Side-chain changes in a minibinder against a phage protein

The target was a phage protein, taken as this sequence: MNKKRQLLQQVKVVIHKLEKDYVKDINSGILQLIYKRYKKALEILENNEDIKGITIVGGVRAYMDSYNDYPHALLEELHKAETIIKELINR

The starting minibinder had this sequence: MSEILEKAKKAKSKKEAFKIAIDYLKEEVPDKKVLKQFIEILKNEGAKKDARKAVKEMMKIADKNGVDVKDDYVFAEIYFIIKIAQEKN

This is the structural model for those sequences.
């Protein structure tokens, strides 16, 4: 099983969705923080660095705490990435 | 679309959809004191029609009691089930 490759793919999915559908929203606030964390996660994965440096867990909760509209598609993709990293670190 | 949301969409009534939400919470919330409070919020939601406020109340209760749900995504799922339930007769 290659969970690390799955995480890389899912991190790219999240980044693409943020850059395509949330282009204005990622310039500030909680979505900017989430976006920056995913960009750092991508860098870590592509450079084969220690995955314990990935800090994307908690993004779904942070979004729900900060915003009043809950887009299912975005939250689902964040959740998929968070699930993979949790499994990868806690195996 | 998640399996629980598909189930909620197939519910034949508002009452059935809220029962699906309650059963989901029973599986995802291990602390029975917190679970009881979440169920009370759901029972009131049918009249209040404010899914966002209901979920924010649940998140505050979880934080106040220092209780983790199994997966923080449960709050997103319960929000969407409530929205589905409120569209039913």
């Amino acid at each position: 099983m290659n969970k690390k490759r799955q995480l890389l793919q899912q991190v790219k999915v999240v980044i693409h969705k943020l850059e395509k559908d949330y282009v204005k929203d990622i310039n500030s606030g909680i979505l900017q923080l989430i976006y920056k964390r995913y960009k750092k996660a991508l860098e870590i994965l592509e450079n084969n660095e220690d995955i314990k440096g990935i800090t994307i867990v908690g993004g779904v909760r942070a979004y729900m705490d900060s915003y009043n509209d809950y887009p299912h598609a975005l939250l689902e993709e964040l959740h998929k990435a968070e699930t993979i990293i949790k499994e990868l670190i806690n195996r | 679309m998640s399996e629980i949301l598909e189930k909620a969409k197939k519910a034949k009534s508002k009452k059935e959809a809220f029962k699906i939400a309650i059963d989901y919470l029973k599986e995802e919330v291990p602390d029975k004191k917190v679970l009881k409070q979440f169920i009370e919020i759901l029972k009131n939601e049918g009249a209040k029609k404010d899914a966002r406020k209901a979920v924010k109340e649940m998140m505050k209760i979880a934080d106040k009691n220092g209780v983790d749900v199994k997966d923080d995504y449960v709050f997103a799922e319960i929000y969407f089930i409530i929205k589905i339930a409120q569209e039913k007769n």

The structures and binding effects here are model predictions, so experiments might show something different.

The first trial paired Arg52Lys, in the binder's fourth helix, with Tyr79Phe, in its fifth. Introduced into the starting design, they produced no net change in predicted binding. Arg52 had lain against the target's Asn68 and Tyr70 and hydrogen-bonded to the Asn68 backbone, while lysine kept only the packing with Asn68. Phe79 still met the target's Tyr70 without a hydroxyl. The starting design remained the template, meaning the best design so far, on which the next change was made.

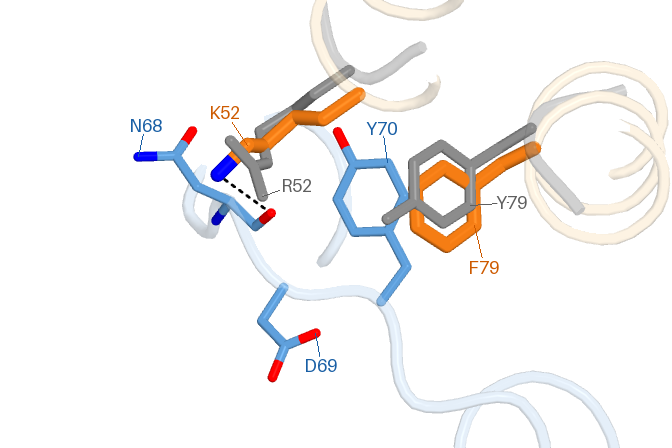
Arg52Lys and Tyr79Phe beside the target's Asn68, Asp69 and Tyr70, with old side chains in gray, new ones in orange and target residues in blue. Dashes in these pictures mark polar contacts in a single prediction; the text goes by what most predictions agree on, which may be fewer bonds.

The second trial took Arg52Lys by itself. This variant's modelled grip on the target neither tightened nor loosened. Lysine again gave up the backbone hydrogen bond and the contact with the target's Tyr70, while the backbone of the binder's Met1 picked up a hydrogen bond to the target's Glu76. Arginine's extra contacts seemed either to be worth little or to be easily offset, and the template stayed as it was.

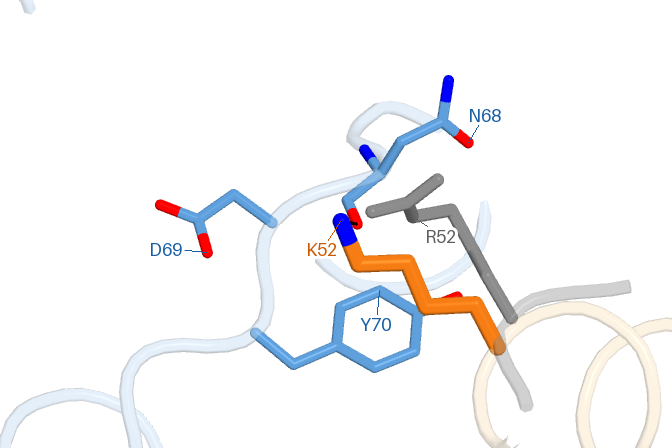
Arg52Lys near the target's Asn68, Asp69 and Tyr70.

In the third trial we come to Phe80His, in the binder's fifth helix. Here the call was that predicted binding was up. Phenylalanine had rested against the target's Tyr70 and His72. Histidine stayed against His72 and made a hydrogen bond to the Tyr70 backbone. Elsewhere, the binder's Asp71 and Glu77 gained hydrogen bonds to the target's His79 and His72, respectively. The target's Tyr70 lies in a loop, where backbone groups are often free to take a partner, so a ring bearing a polar nitrogen plausibly suited this spot. His80 went into the template.

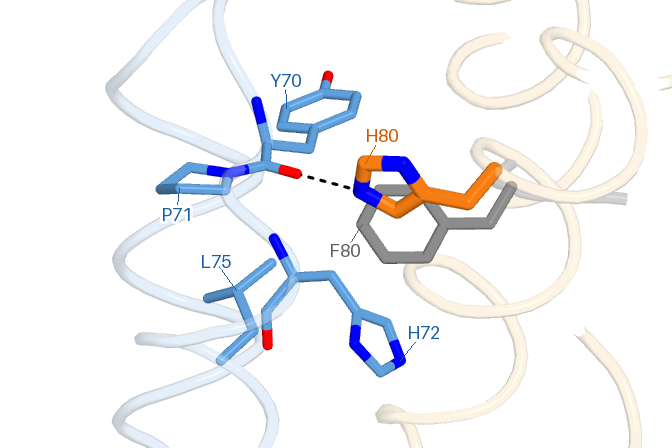
Phe80His among the target's Tyr70, Pro71, His72 and Leu75.

The fourth trial was Phe75Ile, on the same helix. With this change, the binder was predicted to hold the target less firmly. Both side chains touched the target's Met64, but the surroundings shifted. The binder's Lys56 lost its hydrogen bonds to the target's Tyr70 and the Met64 backbone, although there were gains too, including a salt bridge from the binder's Asp72 to the target's Arg61. Trading a flat ring for a smaller, branched side chain may have altered how the binder's helices sat together. Phe75 stayed.

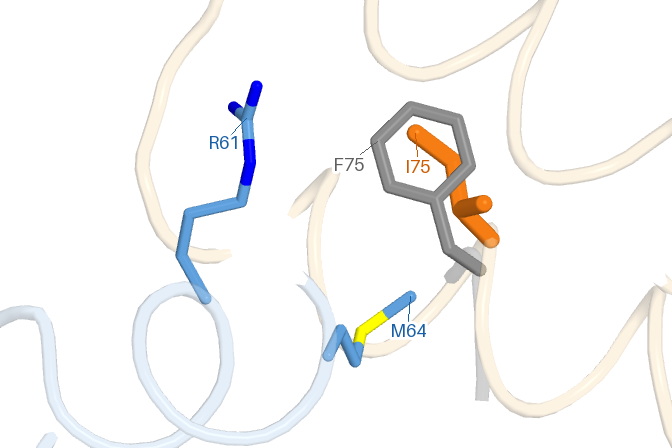
Phe75Ile with the target's Arg61 and Met64.

The fifth trial brought Tyr73Ala, at the start of the binder's fifth helix. Under this change, computed affinity went down sharply. Tyrosine had hydrogen-bonded to the target's His72 and stretched across Leu75, Glu76 and His79 on the same target helix. The alanine variant could not be placed on the target with confidence, so its contacts are unknown, but a methyl group could hardly have covered that surface. The change was dropped.

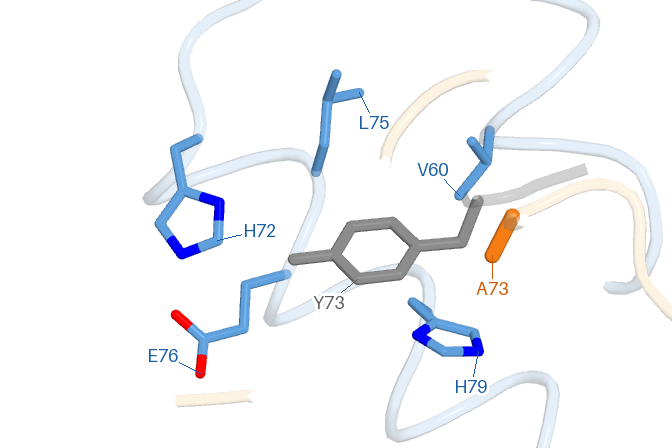
Tyr73Ala facing the target's Val60, His72, Leu75, Glu76 and His79.

For the sixth trial, the change was Met59Val, in the binder's fourth helix. In comparison to the template, this binder showed a loss of predicted affinity. Methionine had nestled against the target's Arg61 and Met64. No reliable bound arrangement emerged with valine, which is shorter, branched near the backbone and less at home in a helix, so it may have lacked the reach or unsettled the helix. Met59 was retained.

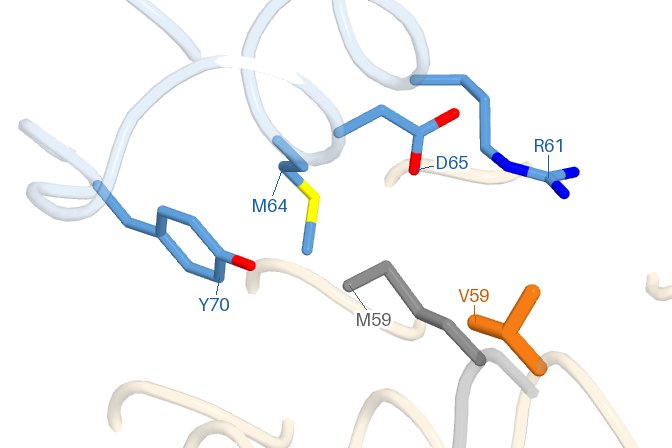
Met59Val alongside the target's Arg61, Met64, Asp65 and Tyr70.

The seventh trial tried Met59Leu at the same position. Introduced into the template, it produced a loss in modelled binding. Leucine still touched the target's Arg61 but no longer reached Met64. Nearby, the binder's Val55 gained contact with the target's Tyr70 as the binder's Arg52 lost it. Taken with valine, this suggested that being hydrophobic was not enough here, and that methionine's long, flexible chain mattered. The template kept it.

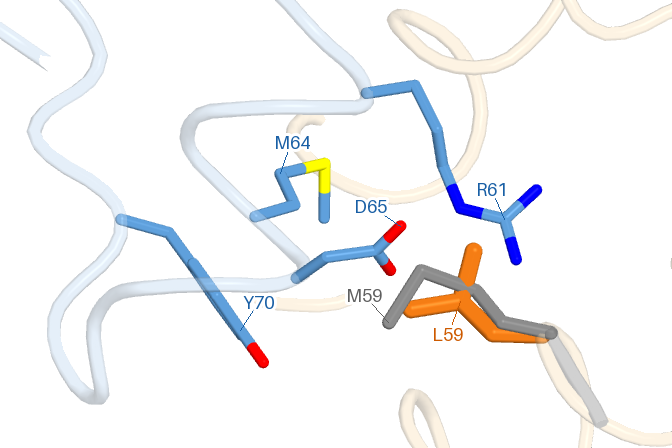
Met59Leu alongside the target's Arg61, Met64, Asp65 and Tyr70.

The eighth trial was Tyr73Gln. The variant's predicted grip on the target loosened. Glutamine hydrogen-bonded to the target's Glu76 and stayed against His79, but tyrosine's contacts with His72 and Leu75 were gone. The binder's Glu77 also ended up near the target's Glu76, bringing negative charges together. A flexible polar side chain apparently could not stand in for a broad aromatic face, and Tyr73 remained in the template.

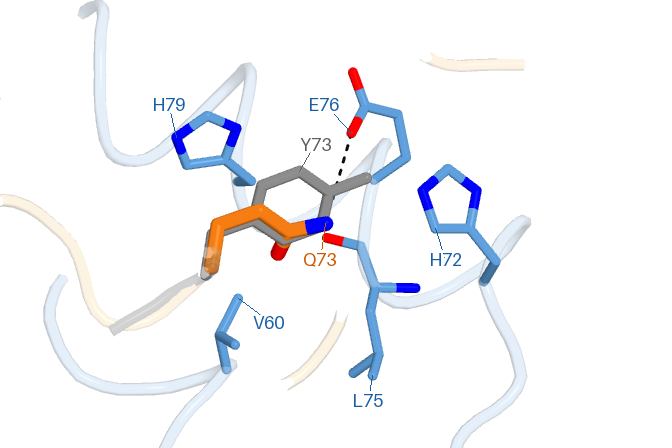
Tyr73Gln facing the target's Val60, His72, Leu75, Glu76 and His79.

The ninth trial made the change His80Lys. The call for this one was that computed binding was down. Histidine had both leaned on the target's His72 and bonded to the backbone of its Tyr70. With lysine, the binder's placement was too uncertain to read contacts from. Lysine can donate hydrogen bonds too, so the trouble may have been its charge, its flexibility or its lack of a ring. It was not carried forward.

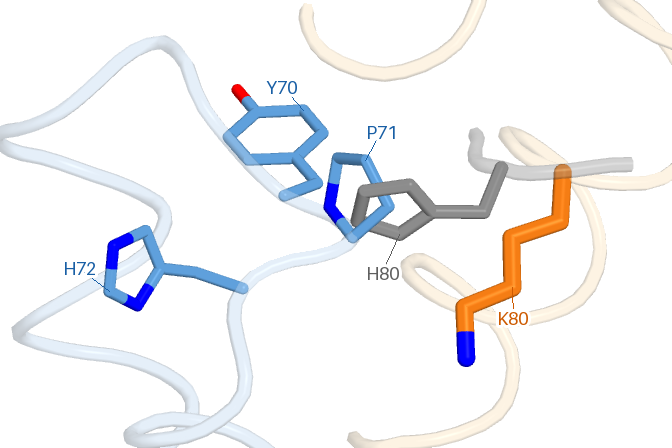
His80Lys next to the target's Tyr70, Pro71 and His72.

The tenth trial was Glu77Asp, in the binder's fifth helix. With it, the binder was expected to hold the target less firmly. Glutamate had made a hydrogen bond to the target's His72, and the aspartate variant gave no trustworthy complex to compare. Notice that the charge was the same, while the side chain was one carbon shorter. That pointed to reach, or perhaps to aspartate's poorer fit in helices. Glu77 stayed.

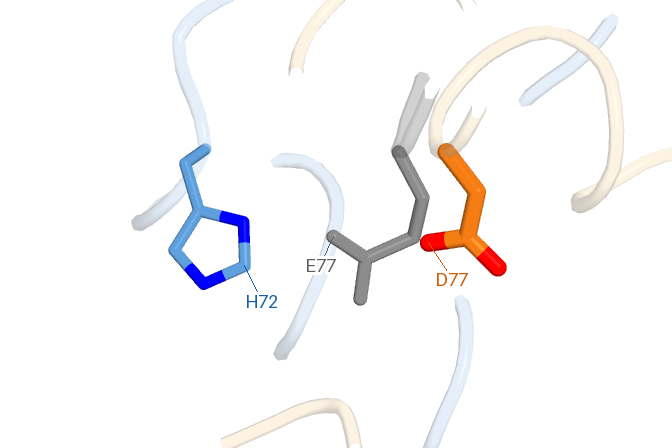
Glu77Asp opposite the target's His72.

The eleventh trial returned to the binder's fourth helix with Arg52Asn. Under this change, predicted affinity held steady. Asparagine preserved arginine's packing against the target's Asn68 and Tyr70 and its bond to the Asn68 backbone, and it added a hydrogen bond to Tyr70. Since arginine, lysine and asparagine all fared alike, this position seemed to need neither a positive charge nor a particular set of hydrogen bonds. The template was left alone.

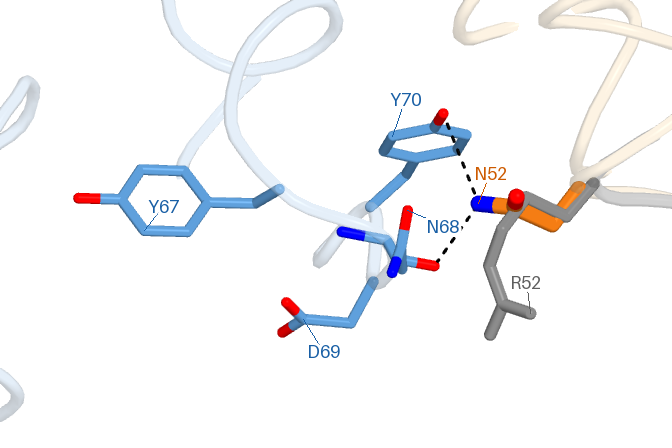
Arg52Asn by the target's Tyr67, Asn68, Asp69 and Tyr70.

The twelfth trial made Asp72Tyr, in the loop leading into the binder's fifth helix. Compared with the template, this binder showed a large gain in predicted affinity. Aspartate had lain against the target's Arg61, and so did tyrosine. Around it, the binder's Asp71 came against the target's Val60 and close to the like-charged Glu82. The binder's Met59 and Phe75 lost touch with the target's Arg61 and Met64, respectively.

Those contacts do not by themselves explain so large an effect. You might have expected an acid to be the better partner for arginine, but an aromatic ring can stack against its flat, charged end and bury more surface, which is one possible reading. Tyr72 joined the template.

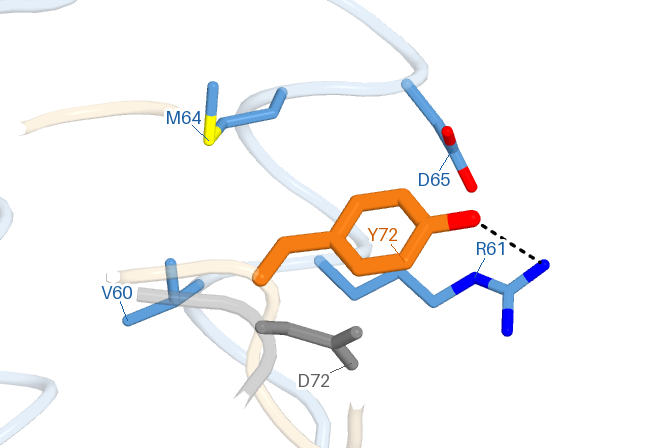
Asp72Tyr with the target's Val60, Arg61, Met64 and Asp65.

The thirteenth trial was His80Trp. Introduced into the new template, it produced a loss in computed binding. Tryptophan kept the bond to the target's Tyr70 backbone and the contact with His72, and it also pressed against Tyr70 and Leu75. Meanwhile, the binder's Asp71 came away from the target's Val60. The richer local contacts do not account for the loss, though the larger ring may have nudged the rest of the binder. The template kept His80.

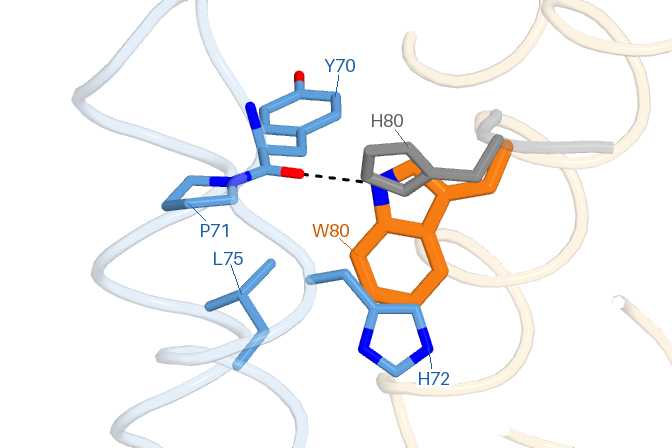
His80Trp among the target's Tyr70, Pro71, His72 and Leu75.

The fourteenth trial placed Val74Pro near the start of the binder's fifth helix. The variant's modelled grip loosened. Neither valine nor proline made lasting contact with the target, so the effect was probably indirect. The binder's Asp71 gave up its contacts with the target's Val60 and His79 and formed a salt bridge with Lys86 instead. Proline restricts the backbone and may have reshaped the neighbouring loop. Val74 stayed.

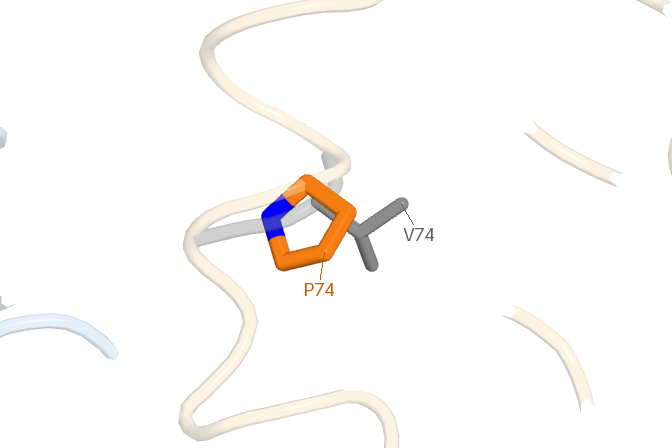
Val74Pro on the binder, with no target residue near enough to be drawn.

The fifteenth trial combined Tyr73Trp and His80Trp. The call for the pair was that predicted binding was up. Trp73 lacked tyrosine's hydrogen bond to the target's His72, but lay across that residue along with Leu75, Glu76 and His79. Trp80 kept the bond to the target's Tyr70 backbone and rested against Tyr70 and His72. In the binder's loop, Lys70 came against the target's His79, while Asp71 let go of the target's Val60 and His79.

Recall that His80Trp alone had lowered predicted binding on this same template. Adding Trp73 therefore helped when Trp80 was present, perhaps by covering the target helix more broadly. Tyr73Trp was never tried alone, so we cannot say whether Trp80 became useful beside it or was simply carried along. Both changes entered the template.

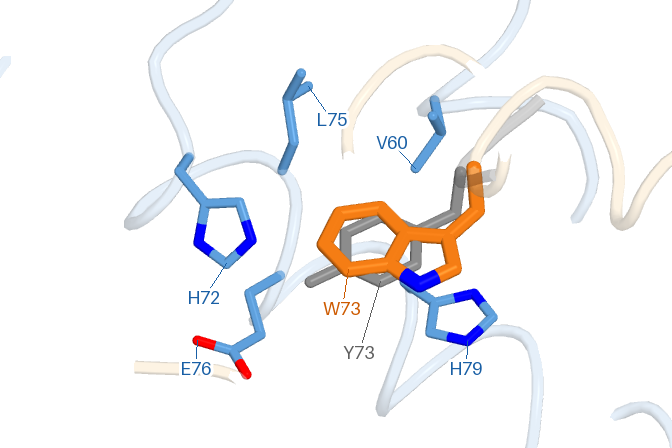
Tyr73Trp facing the target's Val60, His72, Leu75, Glu76 and His79.

The sixteenth trial was Trp80Arg. Under this change, expected affinity fell steeply. Arginine still touched the target's His72, but lost both the packing against Tyr70 and the bond to its backbone. As with lysine earlier, a long, positively charged chain seemed a poor substitute for a ring that holds its hydrogen-bond donor in a fixed position. Trp80 was retained.

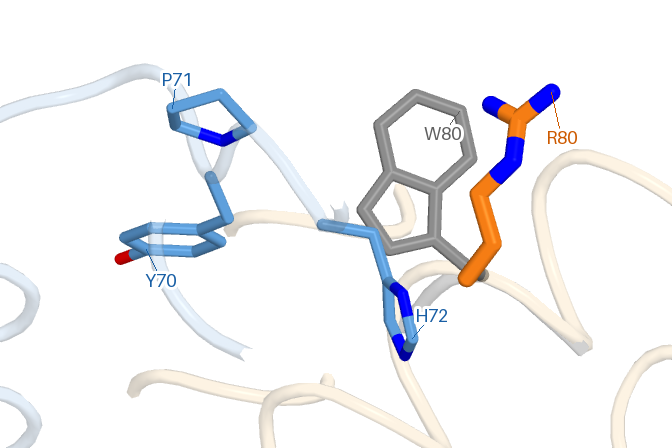
Trp80Arg next to the target's Tyr70, Pro71 and His72.

The best design overall was thus the one from the fifteenth trial, which differed from the start by Asp72Tyr, Tyr73Trp and Phe80Trp. It was predicted to bind far better than the starting design, and its interface was modelled with confidence. Its sequence was: MSEILEKAKKAKSKKEAFKIAIDYLKEEVPDKKVLKQFIEILKNEGAKKDARKAVKEMMKIADKNGVDVKDYWVFAEIYWIIKIAQEKN

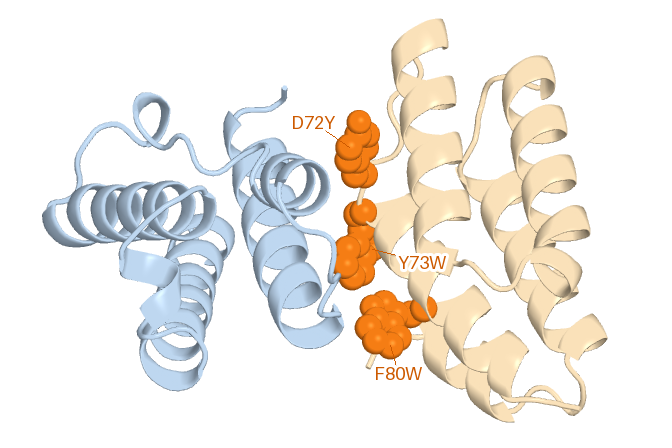
The whole final complex, with the target in pale blue, the binder in pale orange and the side chains that differ from the start as orange spheres.

So what did this target want from a binder? The predictions favored aromatic side chains at binder positions 72, 73 and 80. At 72, that meant tyrosine against the target's Arg61. At 73, it meant a broad ring lying along the target helix from His72 to His79. At 80, it meant a ring able to hydrogen-bond to the target's Tyr70 backbone, with histidine preferred alongside Tyr73 and tryptophan doing well alongside Trp73.

In support, the predictions favored keeping the binder's Met59 within reach of the target's Met64, its Glu77 within reach of the target's His72, and phenylalanine at binder position 75. Binder position 52 accepted each polar side chain tried. What they argued against in the binder was a small or flexible polar residue at 73, a positive charge at 80, branched replacements at 59 or 75, a shorter acid at 77, and proline at 74.